Scientist: The target is a transposon-transfer assisting protein from Bacillota, and the site is a largely hydrophobic surface of helices and loops with acidic edges. The binder is a nanobody, numbered sequentially along its chain.

Target: MDFTGEEKILMMLYSPGDRPGLYQALGEMRGQLEHDEKELRALTDRVMEKLEQMTDEDFDQLDLYPDI

Starting binder: DVQLVESGGGLVQPGGSLRLSCAASGFTSRILLMGWFRQAPGKEREFIGAIAVRNGNTYYAVSEKGRFTISRDNSKNTLYLQMNSLRPEDTAVYYCAAATRILSGLFDPEDYDYWGQGTLVTVSS

Backbone model:
């Protein structure tokens, strides 16, 4: 499962350390978005969809640190 | 809009410590990431580190070597930079910054859309 740089940063900012927790945190944030936050909503939806398609073990192996 | 105000800068001797504060106000609910940058005379603005507002994770420039620590208080409105073992080369204007949108990197000043006015730190005997 490949993630873009923006997708990785979104996961870094919201992840509590595991896939179910990240999915829940993103869902909560998505529900609070204003109508004009379309780009963030779309990014969040893409990440949540990718999280559904992977295992907890695959998630634990991700390197979420983009070029620092 | 978001307003950021730094404080705590001043003159300190080499080897000393200093704690900078950044008070955030205004429409702060959209802040995703807060960071510290510095700019020494004649140099580019340099990333120090950042903290993710939601989960509290911190990220530091490789050059930090553990001398600087970023934290936020429980109110979530104030960002801190604890600087220890200060050296003359740490002399710079220190800036607080906030990002309200996701961009491609943590360390690029162009990814942050709100900035404080800066606070001067001078390390000299």
């Amino acid at each position: 499962m490949d993630f873009t740089g923006e997708e990785k940063i979104l996961m870094m900012l919201y992840s509590p350390g595991d896939r179910p927790g990240l999915y829940q945190a993103l869902g909560e944030m998505r529900g609070q978005l204003e109508h004009d936050e379309k780009e963030l909503r779309a990014l969040t939806d893409r990440v949540m969809e990718k999280l559904e398609q992977m295992t907890d073990e695959d998630f634990d192996q991700l390197d979420l640190y983009p070029d620092i | 809009d978001v307003q950021l105000v730094e404080s705590g800068g001043g003159l300190v001797q080499p080897g000393g410590s200093l704690r900078l504060s950044c008070a955030a106000s205004g429409f702060t609910s959209r802040i995703l990431l807060m960071g510290w940058f510095r700019q020494a005379p004649g140099k580019e603005r340099e990333f120090i580190g950042a903290i993710a507002v939601r989960n509290g994770n911190t990220y530091y420039a490789v050059s930090e070597k553990g001398r600087f620590t970023i934290s936020r208080d429980n109110s979530k409105n104030t960002l801190y930079l604890q600087m220890n073992s200060l050296r003359p080369e740490d002399t710079a204007v220190y800036y607080c910054a906030a990002a309200t949108r996701i961009l491609s990197g943590l360390f690029d000043p162009e990814d942050y859309d709100y900035w404080g006015q800066g606070t001067l730190v001078t390390v000299s005997s």

Colleague: All structures here are predicted, and the binding outcomes are computed from them, not measured.

Scientist: In the binder's CDR3, G105 only grazes target I9. What is the verdict on G105W: tighter, looser or the same?

Colleague: The same, by prediction. Even tryptophan hardly reaches I9, so its bulk apparently goes unused. The starting design stays.

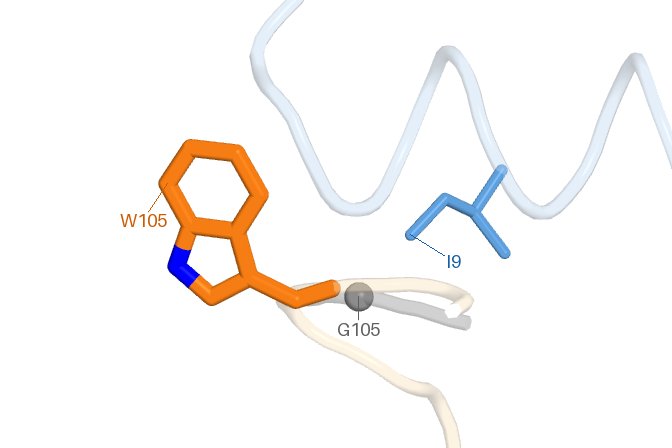
G105W beside target I9, with the old side chain gray, the new one orange and target residues blue. Each close-up shows one of several predicted models, with close polar atoms joined by dashes; the text goes by what most predictions agree on, which may be fewer bonds.

Scientist: Binder R30, in CDR1, forms salt bridges with target D36 and E37, while A52, in CDR2, rests on target L13. Does R30K/A52V hold on as well?

Colleague: Just as well in the model, and neither replacement is kept. Valine still meets L13, but lysine finds no stable partner, suggesting those salt bridges contribute little.

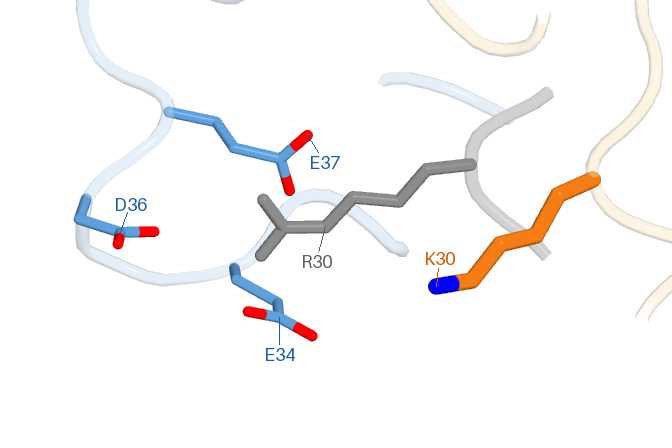
R30K near target E34, D36 and E37.

Scientist: CDR2's R54 lies against target Y14 and pairs with E28. How would a binder carrying R54M fare?

Colleague: Likely on par with the start, which stays. Methionine preserves the Y14 contact, so the charge pairing seems dispensable.

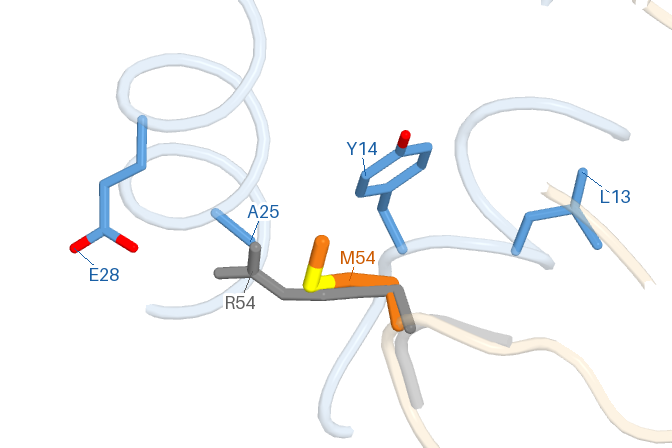
R54M near target L13, Y14 and E28.

Scientist: CDR3's F107 leans on target I68. Is binding tighter, looser or the same with F107K?

Colleague: Predicted to be the same, so it isn't adopted. Lysine also touches I68, plausibly through its hydrocarbon stem.

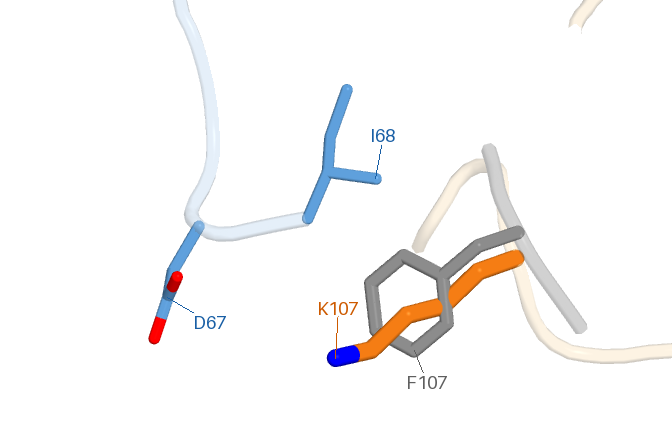
F107K beside target D67 and I68.

Scientist: CDR3's I102 sits against target E6, L40 and L43. Does the I102F variant keep its grip?

Colleague: Yes, an equal one is predicted. The ring also reaches target I9 and L10, but binder R30 loses contacts with the acidic edge, perhaps offsetting that. Isoleucine stays.

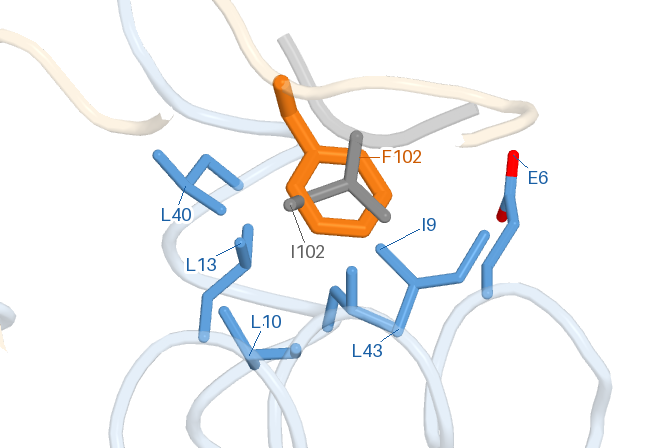
I102F among target E6, I9, L10, L40 and L43.

Scientist: Were the binder to carry F107H, changing the ring that meets target I68, how would it do?

Colleague: Probably level with the start, which stands. Histidine makes no lasting contact, so phenylalanine's touch on I68 may bring little net benefit.

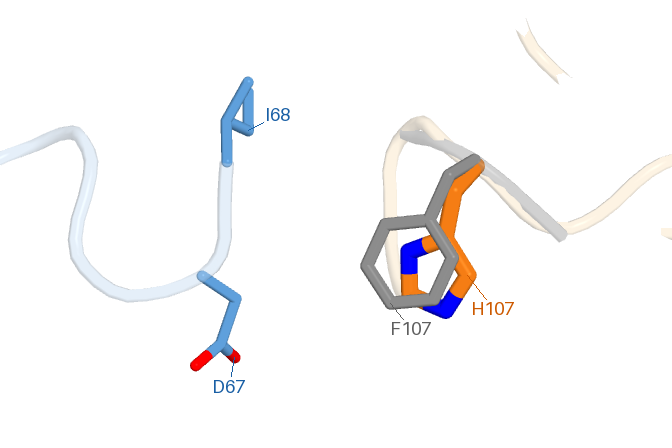
F107H beside target D67 and I68.

Scientist: R30Y/S104L replaces the arginine paired with target D36 and E37, and a CDR3 serine that brushes target I9. Your verdict?

Colleague: Looser, by prediction, and both are dropped. The variant has no reliable modelled placement, so contacts cannot explain the loss, and neither replacement can be blamed alone.

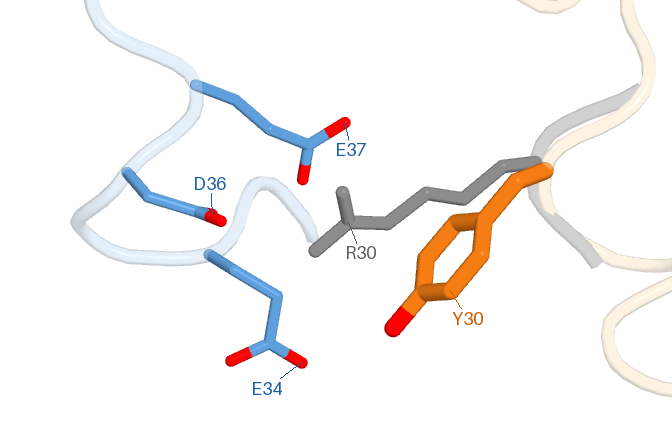
R30Y near target E34, D36 and E37, with the variant laid onto the earlier design's pose.

Scientist: Back at the binder glycine that skims target I9, does G105L hold on as well as the start?

Colleague: Just as well, the model suggests, so glycine remains. Leucine, like tropaloid tryptophan, scarcely meets I9 and seems to bury little extra surface.

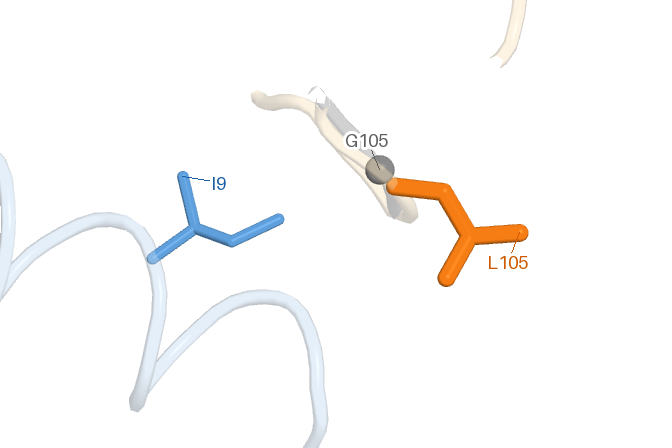
G105L beside target I9.

Scientist: How would the binder fare with F107L, giving up the aromatic ring against target I68?

Colleague: Likely on par, and it isn't kept. Leucine maintains the I68 contact, which evidently needs no ring.

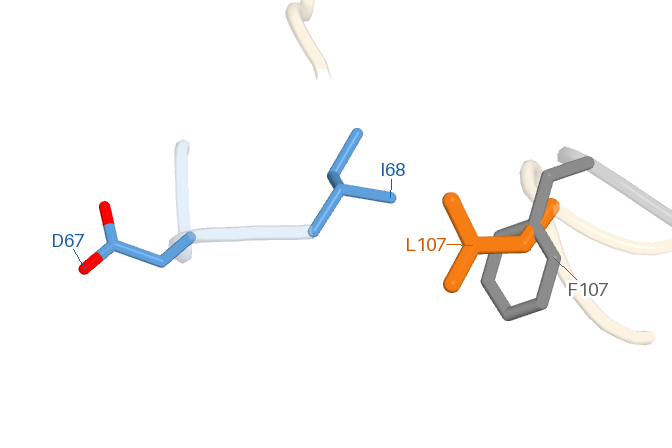
F107L beside target D67 and I68.

Scientist: And F107Y, adding a hydroxyl to that ring by target I68: tighter, looser or unchanged?

Colleague: Computed binding is unchanged, so the start remains. Tyrosine touches I68 while binder L106 loses it, and the various small shifts appear to balance.

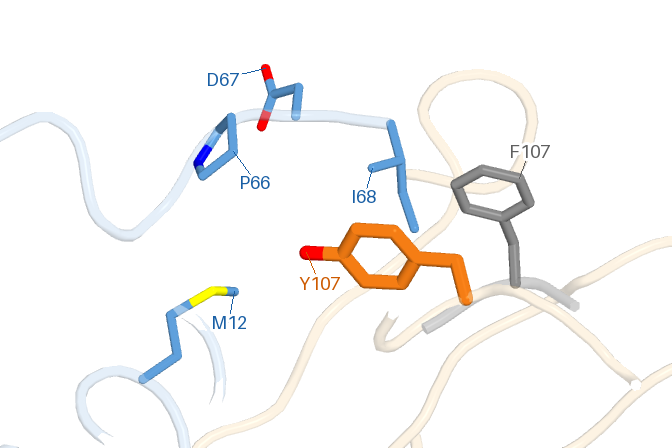
F107Y near target M12, P66, D67 and I68.

Scientist: CDR2's Y59 hydrogen-bonds to the backbone of target M12 and lies against M12 and Y65. Binder I102 meets target E6, L40 and L43. Does Y59I/I102V hold on as well?

Colleague: Yes, equally well by prediction, though neither is retained. I59 touches target M12 and I68, and V102 meets L10, Y14 and L40. Binder N57 takes over bonding to the M12 backbone, which may compensate for the lost hydroxyl.

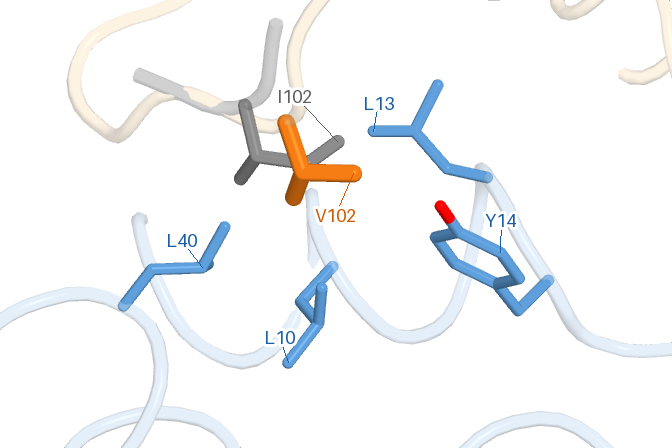
I102V near target L10, Y14 and L40, with the old binder laid onto the new pose.

Scientist: CDR2's N55 hydrogen-bonds to the target backbone at M12, L13 and S15, while its neighbour R54 meets Y14 and E28. How would R54L/N55V compare?

Colleague: Likely even with the start, which stays. Both new side chains touch Y14, and valine also meets S15, so nonpolar contact may offset the missing polar bonds.

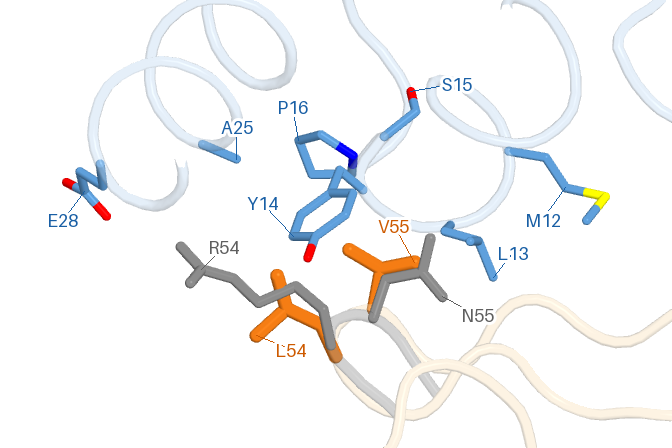
R54L/N55V near target M12, L13, Y14, S15 and E28.

Scientist: R30H/A52M changes the binder's partner for target D36 and E37, along with its alanine against target L13. Which way does binding go?

Colleague: It is predicted to loosen, and the pair is discarded. No dependable arrangement emerges to explain why. Methionine might crowd L13, but its effect isn't separated from histidine's.

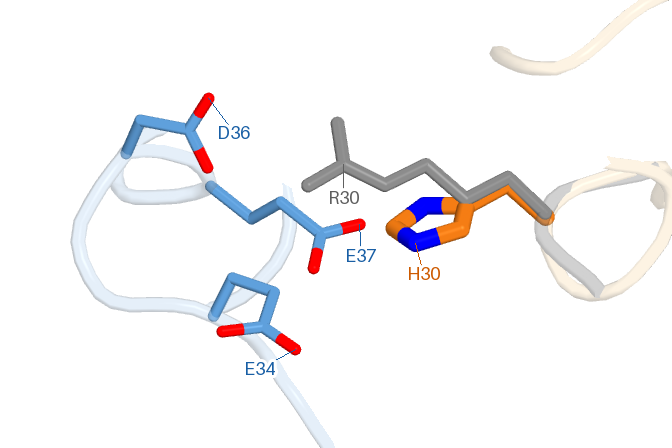
R30H near target E34, D36 and E37, with the variant laid onto the earlier design's pose.

Scientist: With F107S replacing the ring against target I68, does the binder still hold on as well?

Colleague: Yes, and far better in the prediction, making this the best design so far. Serine hardly touches I68, but binder framework residue Y60 now forms a backbone-to-backbone hydrogen bond with it. Binder Y59 gains a bond to the target's L64 backbone, and N55 settles against target Y14. Since lysine, histidine, leucine and tyrosine bring no gain, small size probably matters, letting the target's tail approach the framework.

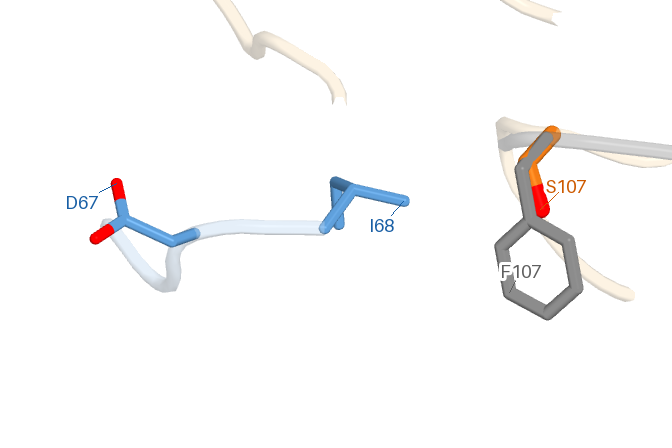
F107S beside target D67 and I68.

Scientist: In that design, binder R54 rests on target Y14, and CDR3's L103 on target I9. How would adding R54A/L103P fare?

Colleague: Likely far better, and both carry forward. Alanine and proline keep those contacts, and binder I102 extends to target I9 and L10, although R30 loses its D36 salt bridge. Proline may brace CDR3, or alanine may relieve crowding near Y14. The credit belongs to the pair.

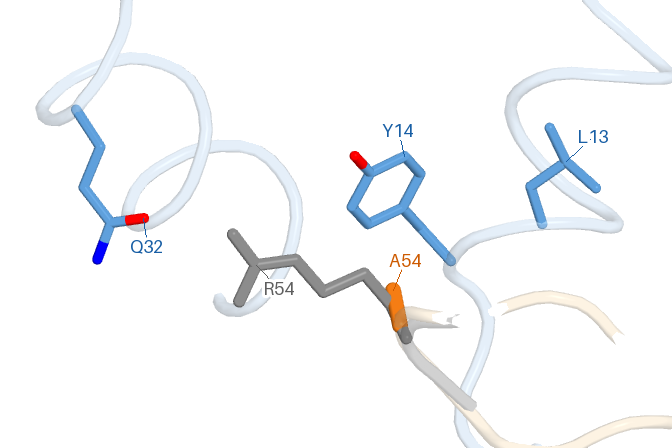
R54A near target L13, Y14 and Q32.

Scientist: The binder's A54 now sits against target Y14. Is A54T tighter, looser or the same?

Colleague: Predicted looser than the best design so far, so alanine stays. Threonine keeps Y14 and adds a hydrogen bond to the target's L13 backbone, while binder I102 loses target E6. The contacts don't clearly explain the decline, but an extra bond is no guarantee of improvement.

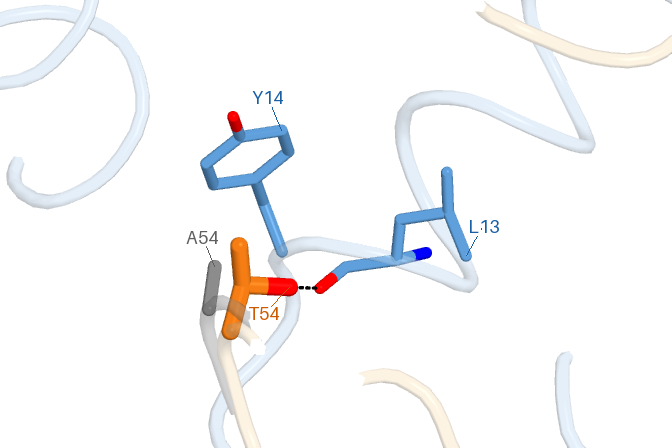
A54T beside target L13 and Y14.

Scientist: Binder N55 bonds to the backbone of target M12, L13 and S15 and touches Y14. Does the binder hold on as well with N55V by itself?

Colleague: No, it is expected to hold less well, so asparagine stays. Valine retains Y14, but its side chain cannot hydrogen-bond, and binder Y59 and V62 lose contacts with target L64 and D67. Because N55V is tolerated alongside R54L in the starting design, the value of those bonds probably depends on the surrounding residues.

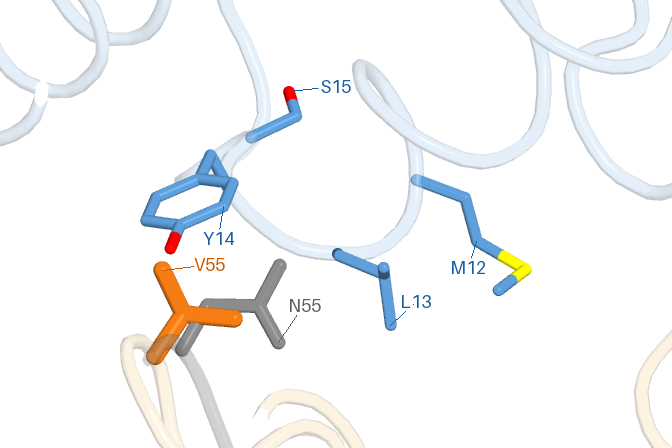
N55V near target M12, L13, Y14 and S15.

Scientist: Binder G105 still only brushes target I9. Were the best design so far to carry G105L, how would it fare?

Colleague: Likely better, and leucine is kept. It still scarcely reaches I9, so direct contact doesn't explain the gain. Elsewhere, binder N57 bonds to the target's M12 backbone, and Y59 lies against target Y65 and P66. The same replacement is neutral in the starting design, so it may help seat the altered CDR3.

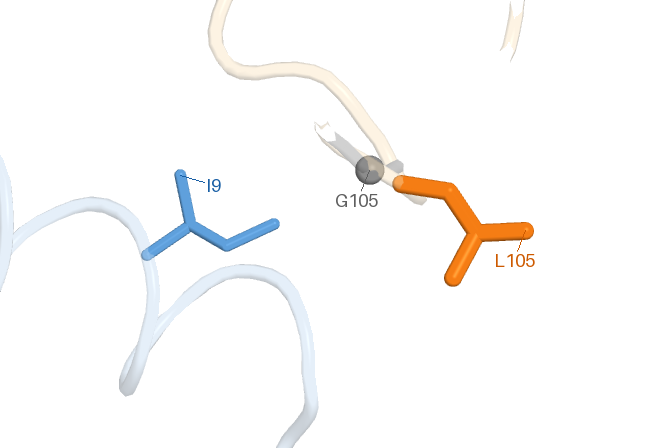
G105L next to target I9.

Scientist: Which design comes out best overall?

Colleague: The one carrying R54A/L103P/G105L/F107S, predicted to bind far better than the start, with a confidently modelled interface.

Its sequence: DVQLVESGGGLVQPGGSLRLSCAASGFTSRILLMGWFRQAPGKEREFIGAIAVANGNTYYAVSEKGRFTISRDNSKNTLYLQMNSLRPEDTAVYYCAAATRIPSLLSDPEDYDYWGQGTLVTVSS

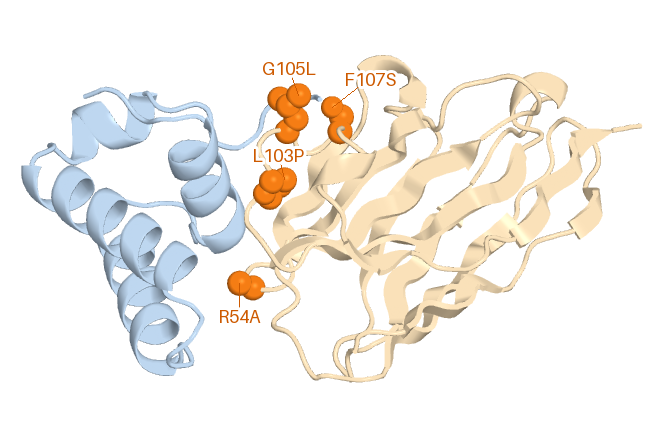
The whole final complex, with the target pale blue, the binder pale orange and side chains that differ from the start as orange spheres.

Scientist: So what does this target want from a binder?

Colleague: The predictions favor hydrophobic cover for its helices and hydrogen bonds to its exposed backbone. In CDR3, a nonpolar residue such as I102 covers target I9, L10, L40 and L43, with P103 against I9 and L106 against M12 and I68. Binder L33 and A52 cover target L13, and A54 meets Y14. Polar groups on binder N55, N57 and Y59 engage the target backbone around M12, while Y59 and the Y60 backbone secure the target's tail.

They also favor a small residue, serine, at binder position 107, alanine at 54 together with proline at 103, and, in that setting, leucine at 105. Bulk at 107 appears to forfeit the closer fit to the tail, and salt bridges at the edge seem to matter little. The replacements they disfavor are the pairs R30Y/S104L and R30H/A52M and, once S107, A54 and P103 are in place, threonine at 54 or valine at 55.